# Fitting a minibinder to the strand surface of a BrnT family toxin

The surface covered by the binder on this bacterial BrnT family toxin consisted mainly of β-strands and their adjoining loops, with a few helical residues. It combined exposed phenylalanines, small polar side chains and several aspartates.

Target sequence: MITYEWDRRKETSNIRKHGISFHEASTVFLDIFSMTFFDPDHSDVEDRFITLGNTTTGLLLFVAHTDRGDSNRIISAREATRNERNAYEKNRQKR

Starting sequence of the 89-residue minibinder: DEPPIVSFSEEELERLKKAIESGDEEAFKQVLVRLIKEMPNLVEGNLEYLPKSVRAVVLQHFGRKYAEKASKVVSKVVEEAFREVKRSR

Predicted complex (target, then binder):
């Protein structure tokens, strides 16, 4: 069973900056068309990943997260850029 | 070299789950072979990131127990899967 976790202060900052809650961001992990990749530039202390996926309300997000063993920790979330949306749509068409 | 982007179909996720449950390392490898065929930018220099991303996706869909098993299997078979794709080209 997967759990999601996050720092409440980081979520508050993310809402102010991007308008995105981490509760909504966590729903991208239900998207079967989501795309995940390792982020080596931010992986010095622990492995960091990016998932590009749609929320349950249809918002395409770029979600930074890390593997905490028993949980998936959300670090930041923002709307996808146009280039990221194009990559997502291209991948979805192939599937 | 950019890290590979990992995306599995619903069918592929189910194949991975079954391979993990049965200990069928060859079935697991064949899913990776199909994934790698869709990654033209995967080379020896960025291959090391693939096991980490596969573990993350398995964790997201099936939880920690499956992710730990997947991590061991992918580490065993990823280089062989990569070479199998290169031989077929």
């Amino acid at each position: 069973m997967i759990t999601y976790e996050w720092d409440r202060r980081k979520e508050t900052s993310n809402i102010r900056k991007h308008g995105i809650s981490f509760h909504e961001a966590s729903t991208v992990f239900l998207d079967i068309f989501s795309m995940t990749f390792f982020d080596p530039d931010h992986s010095d202390v622990e492995d960091r990943f990016i998932t590009l996926g749609n929320t349950t309300t249809g918002l395409l997000l770029f979600v930074a997260h890390t593997d905490r063993g028993d949980s998936n920790r959300i670090i930041s979330a923002r709307e996808a850029t146009r280039n990221e949306r194009n990559a997502y749509e291209k991948n979805r068409q192939k599937r | 070299d950019e890290p590979p982007i990992v995306s599995f179909s619903e069918e592929e996720l189910e194949r991975l789950k079954k391979a993990i449950e049965s200990g069928d390392e060859e079935a697991f490898k064949q899913v990776l072979v199909r994934l790698i065929k869709e990654m033209p930018n995967l080379v020896e220099g960025n291959l090391e990131y693939l096991p980490k991303s596969v573990r993350a996706v398995v964790l997201q869909h099936f939880g920690r127990k499956y992710a730990e098993k997947a991590s061991k299997v992918v580490s065993k078979v990823v280089e062989e899967a990569f070479r199998e794709v290169k031989r077929s080209r």

All structures and mutation effects described here came from computation rather than experiment. Each step mutated the best design so far, initially the starting binder, which the calculation could not place reliably on the toxin.

## 1. Positions 5 and 55

Mutating I to L at position 5 and R to M at position 55 was disfavored by the calculation. The first reshaped a hydrophobic loop residue, and the second removed a charge from helix 3. Neither design had a dependable placement, so contacts could not explain the result, and both mutations were dropped.

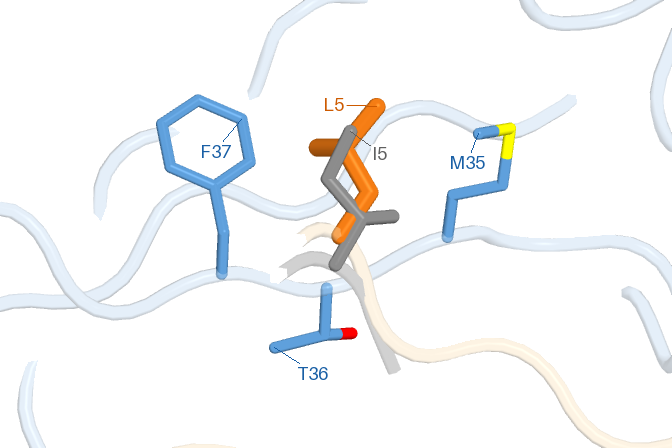
I to L at position 5 near target M35, T36 and F37, with the old side chain gray, the new one orange and target residues blue. Dashes in these pictures mark polar contacts in a single prediction; the description keeps to bonds found in a majority of the models.

## 2. Position 55

R to H at position 55 left the modelled interaction essentially unchanged. The histidine, in helix 3, formed a hydrogen bond with target D67, but this brought no clear advantage, and arginine stayed.

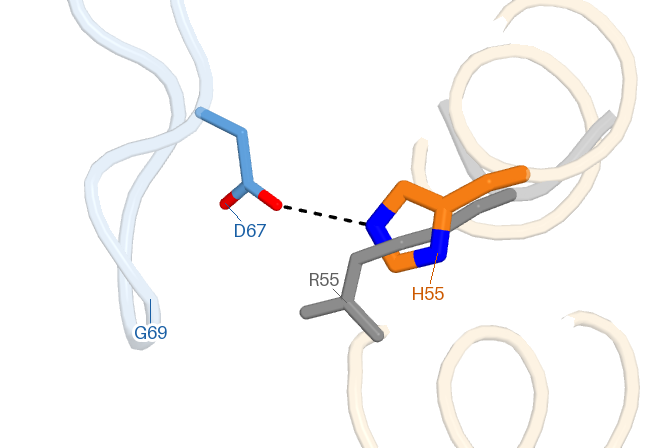
R to H at position 55, with target D67 and G69.

## 3. Position 59

The predicted effect of L to R at position 59 was positive. The binder now had a defined placement, with this helix 3 arginine lying against target D67, D70 and S71. It formed a salt bridge to D67 and hydrogen bonds to the backbone of G69, D70 and S71. A charged group with several hydrogen-bond donors probably suited this acidic turn as leucine could not. R59 was carried forward.

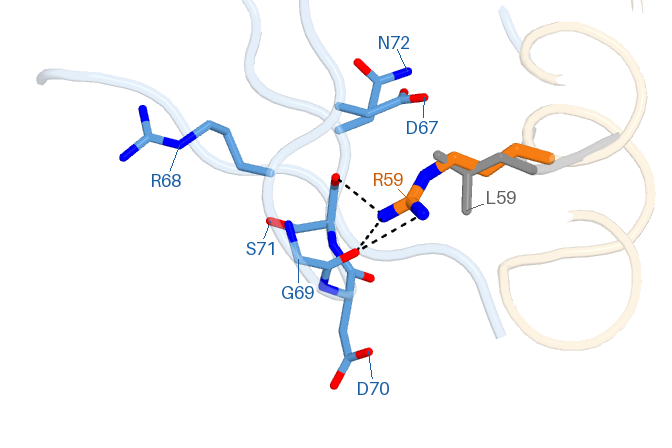
L to R at position 59, beside target residues D67 through N72.

## 4. Position 8

F to D at position 8 was strongly disfavored, and was discarded. This loop residue had hydrogen-bonded through its backbone to target R95, whereas the variant had no reliable placement. Aspartate has the same backbone groups, so phenylalanine may have mattered by shaping the loop.

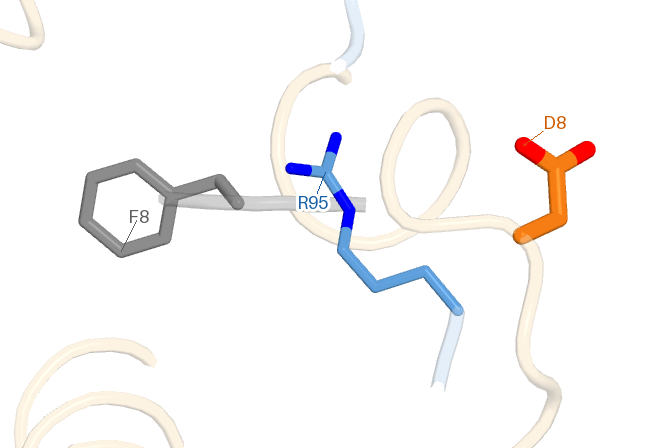
F to D at position 8, overlaid on the earlier design's pose near target R95.

## 5. Position 10

With E to M at position 10, the modelled interaction became much weaker. The glutamate in helix 1 had rested against target I32, and with methionine the binder's placement became uncertain. That contact did not explain the loss, since methionine ordinarily suits a hydrophobic neighbor. E10 was retained.

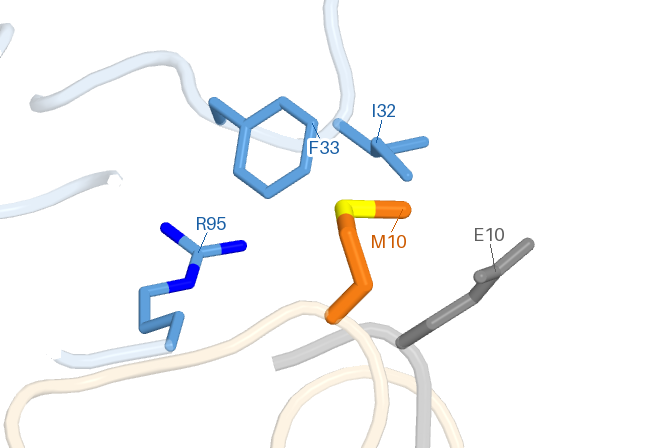
E to M at position 10, overlaid on the earlier design's pose near target I32, F33 and R95.

## 6. Position 49

Y to A at position 49 had a large negative predicted effect. The tyrosine in helix 3 had covered target F38 and P40, and the alanine variant could not be positioned with confidence. A methyl group was probably too small to replace the ring on this nonpolar patch, and Y49 stayed.

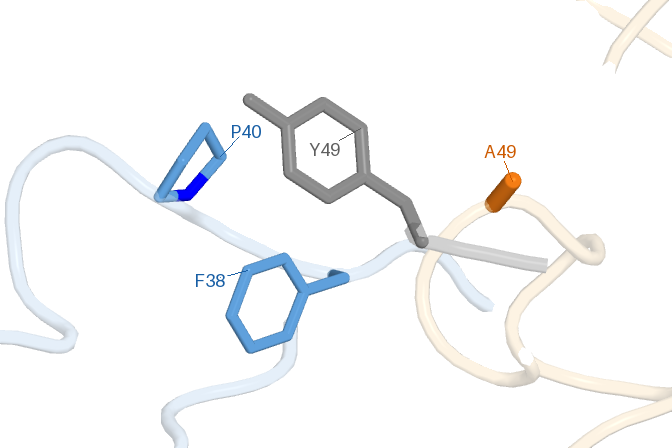
Y to A at position 49, overlaid on the earlier design's pose near target F38 and P40.

## 7. Positions 56 and 64

A to S at position 56, together with R to E at position 64, was strongly favored. In helix 3, serine preserved alanine's contact with target F49 and added a hydrogen bond to D67. In helix 4, glutamate still met target G69 but gave up arginine's salt bridge to D70.

Elsewhere, binder E38 gained a salt bridge to target R95, and binder R59 reached target I2 and exchanged its hydrogen bond to the D70 backbone for one to N72. Binder R55 and Q60 lost their links to target D67 and T51, respectively. The serine hydroxyl was a plausible source of the gain, but neither mutation was tested alone. Both were kept.

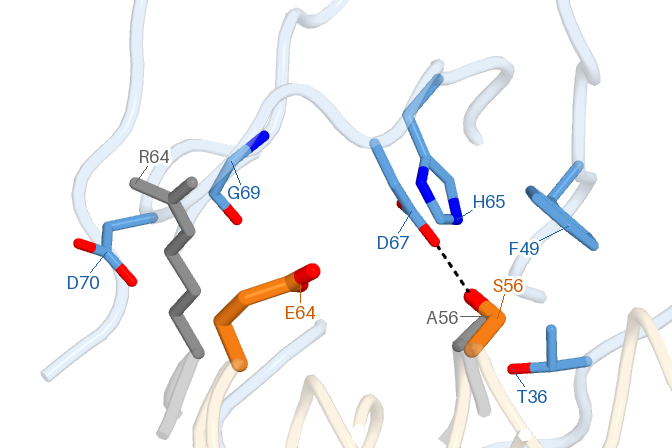
A to S at position 56 and R to E at position 64, with target F49, D67, G69 and D70.

## 8. Positions 52 and 60

Combining K to M at position 52 with Q to V at position 60 greatly weakened the modelled interaction. In helix 3, K52 had lain along target F38 and F49 and formed a salt bridge with D47, while Q60 had met target F29. The variant lacked a dependable placement and was dropped. Losing either polar group could have been responsible.

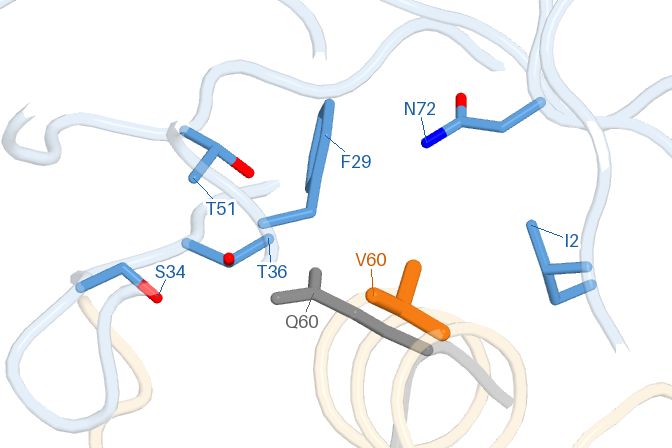
Q to V at position 60, with target F29, T36 and T51.

## 9. Position 53

S to A at position 53 was favored by the calculation and adopted. This helix 3 residue traded a hydrogen bond to the backbone of target F38 for nonpolar contact with F37, and binder P3 also shifted from F38 to F37. Alanine's fit against the ring, and its preference for helices, may have outweighed the lost bond.

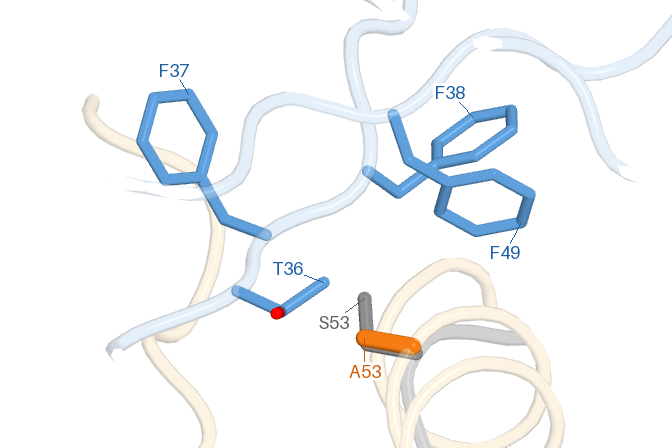
S to A at position 53, with target T36, F37, F38 and F49.

## 10. Position 53

For A to L at position 53, the predicted effect was strongly negative. Leucine reached target T36 and F49 as well as F37, but binder P3 lost target P40, binder R59 lost its bond to target N72, and binder E64 approached the like-charged target D70. The extra bulk probably displaced the helix, and alanine remained.

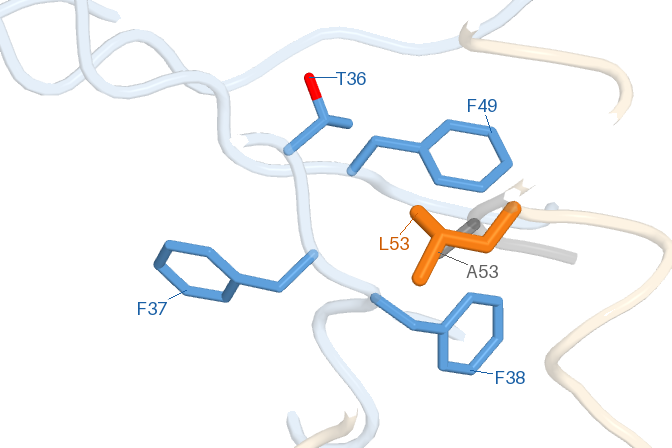
A to L at position 53, with target T36, F37 and F49.

## 11. Position 52

K to H at position 52 was heavily disfavored. Lysine's contacts with target F38, F49 and D47 gave way to an uncertain placement. Histidine, shorter and mostly neutral, presumably could not both span the rings and pair with the aspartate. K52 was retained.

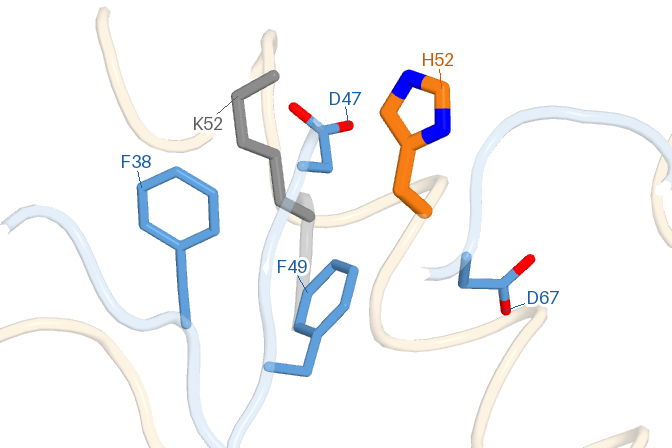
K to H at position 52, with target F38, D47 and F49.

## 12. Position 56

S to L at position 56 made the modelled interaction much weaker. Leucine contacted target F49, H65 and D67 but could not make serine's hydrogen bond. Despite new contacts elsewhere, binder K52 came away from target F38 and F49, and binder P3 from target P40. This suggested crowding beneath helix 3, and serine stayed.

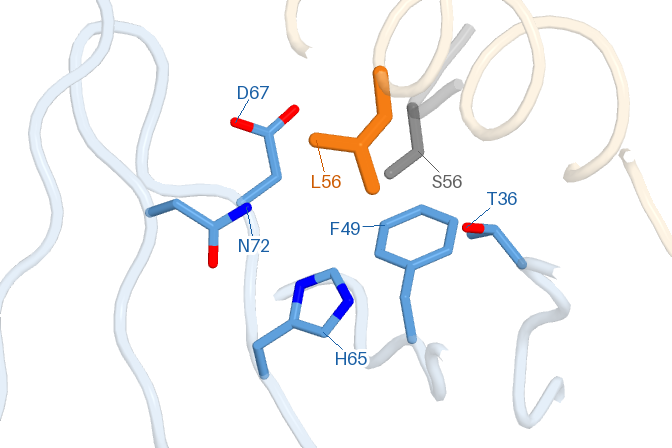
S to L at position 56, with target F49, H65 and D67.

## 13. Position 10

E to K at position 10 was about neutral in the calculation and was not adopted. Glutamate had touched target I32, while lysine found no lasting partner. Neither that contact nor the negative charge therefore seemed essential, which left the earlier methionine result unexplained.

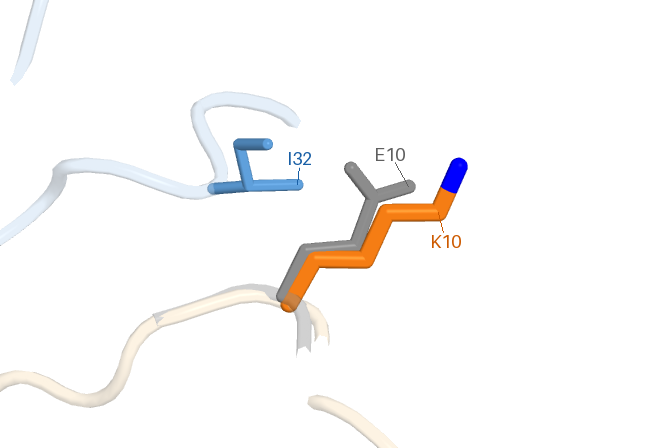
E to K at position 10, with target I32.

## 14. Positions 52 and 60

K to L at position 52, paired with Q to S at position 60, had a large negative predicted effect. No reliable arrangement emerged, and both were dropped. Leucine could not replace lysine's salt bridge to target D47, and serine may have been too short to reach target F29. Every replacement of K52 had removed its full charge, although here the two effects could not be separated.

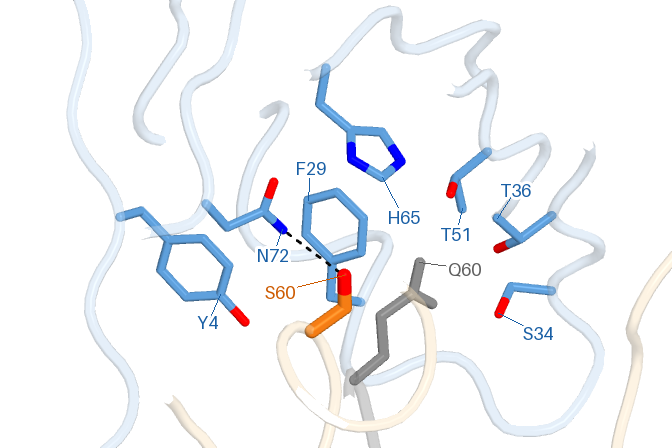
Q to S at position 60, with target F29, T36, T51 and H65.

## 15. Positions 9 and 57

S to W at position 9 and V to H at position 57 were, together, strongly disfavored. The loop serine had touched target R95, and the helix 3 valine had sat against target T36. Either larger residue might have obstructed a close approach, but the variant's placement was too uncertain to tell. Neither was kept.

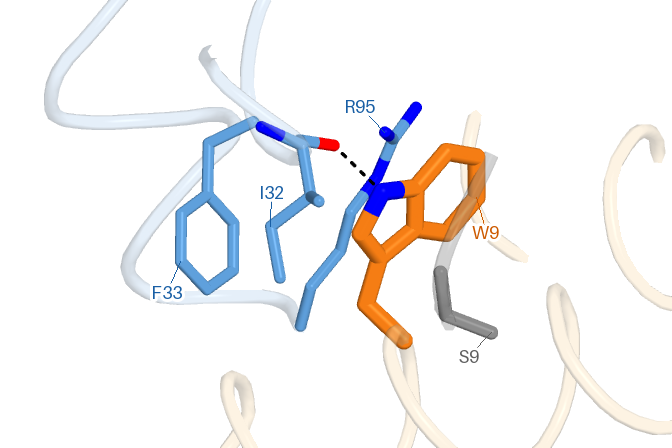
S to W at position 9, with target I32, F33 and R95.

## 16. Position 61

With H to K at position 61, the modelled interaction grew stronger. Histidine in helix 3 had only grazed target D31 and I32, and lysine lightly brushed F29, D31 and S34. A positive charge near D31 may have helped, though the contacts explained little: binder S9 and E38 lost touch with target R95, and binder S56 lost its hydrogen bond to target D67. K61 was carried forward.

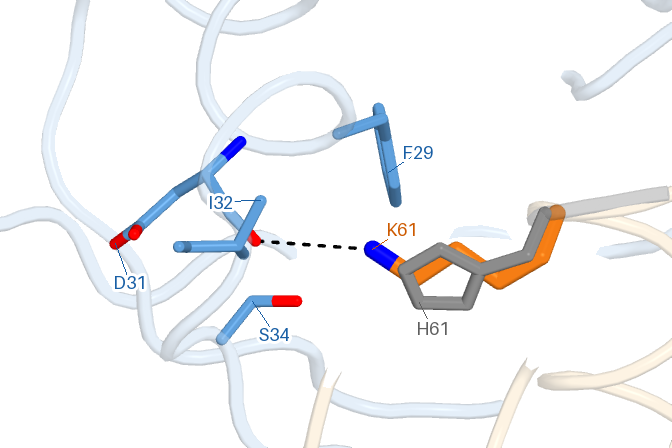
H to K at position 61, with target F29, D31, I32 and S34.

## 17. Positions 64 and 79

E to R at position 64 and E to R at position 79, both in helix 4, had a positive predicted effect and were kept. E64 had by now only skimmed target G69 and D70, whereas the restored arginine lay against both and regained the D70 salt bridge. Binder Q60 gained a hydrogen bond to target T51 and contact with H65, while binder R59 lost target I2.

Position 79 had no persistent target contact before or after. Charge matching at position 64 was thus the likelier explanation, though unproven, and it suggested that glutamate had been a passenger in step 7.

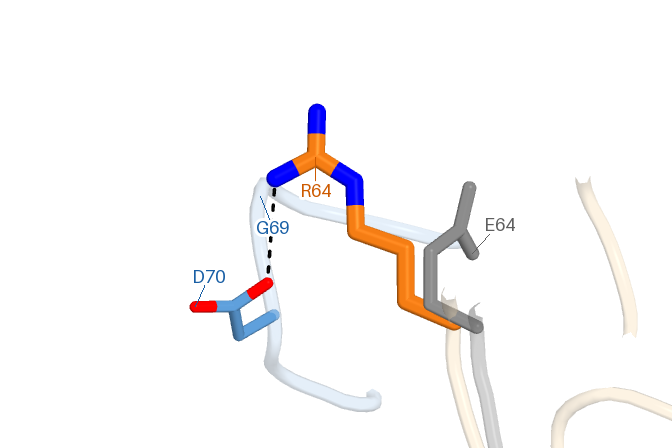
E to R at position 64, with target G69 and D70.

## 18. Position 56

S to W at position 56 was strongly disfavored and was discarded. Where serine had touched only target F49, tryptophan also reached F29, T36 and H65 and hydrogen-bonded to D67. However, binder V57 lost target T36, and binder Q60 traded its hydrogen bonds with target T36 and T51 for one with Y4. Like leucine, it apparently gained contacts at its neighbors' expense.

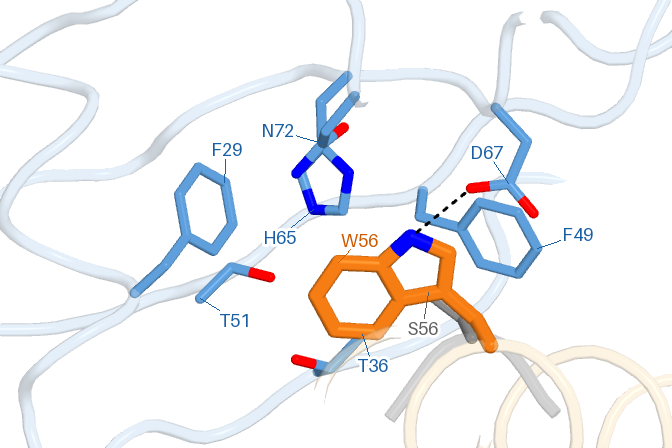
S to W at position 56, with target F29, T36, F49, H65 and D67.

## The final design and the target's preferences

The best design overall came from step 17, and the calculation strongly favored it over the start. It carried S to A at position 53, A to S at position 56, L to R at position 59, H to K at position 61 and E to R at position 79.

Final sequence: DEPPIVSFSEEELERLKKAIESGDEEAFKQVLVRLIKEMPNLVEGNLEYLPKAVRSVVRQKFGRKYAEKASKVVSKVVREAFREVKRSR

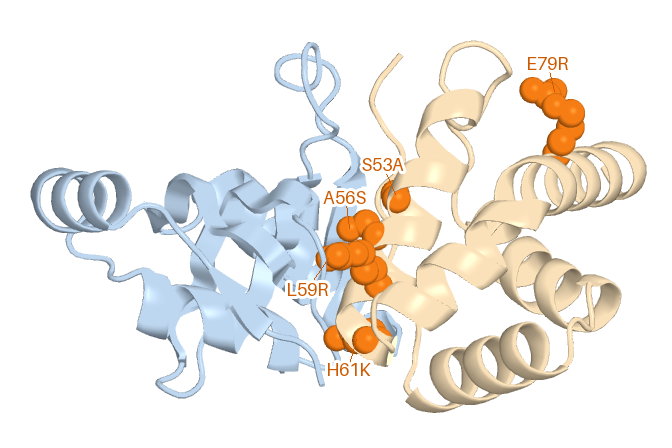
The final complex, with the target pale blue, the binder pale orange and side chains that differ from the start as orange spheres.

Helix 3 carried most of the modelled interface. The binder's N-terminal loop supported it, with P3 and I5 on the target's nonpolar residues, V6 paired backbone to backbone with target T36, and S7 hydrogen-bonded to target S34 and N91.

The predictions favored long, positive binder side chains facing the target's aspartates: K52 at D47, R55 and R59 at D67, and probably R64 at D70. R59 also bonded to the target backbone, as did K61 at F29 and D31 in the final model. Over the target's phenylalanines, they favored an aromatic ring at binder position 49 and small residues at 53 and 56. Binder V57 and Q60, both against target T36, appeared worth keeping, although neither was mutated alone.

The predictions argued against replacing binder K52, trimming Y49, placing aspartate at position 8 or methionine at position 10, and adding bulk at 53 or 56, where larger side chains touched more of the target but disturbed the surrounding contacts.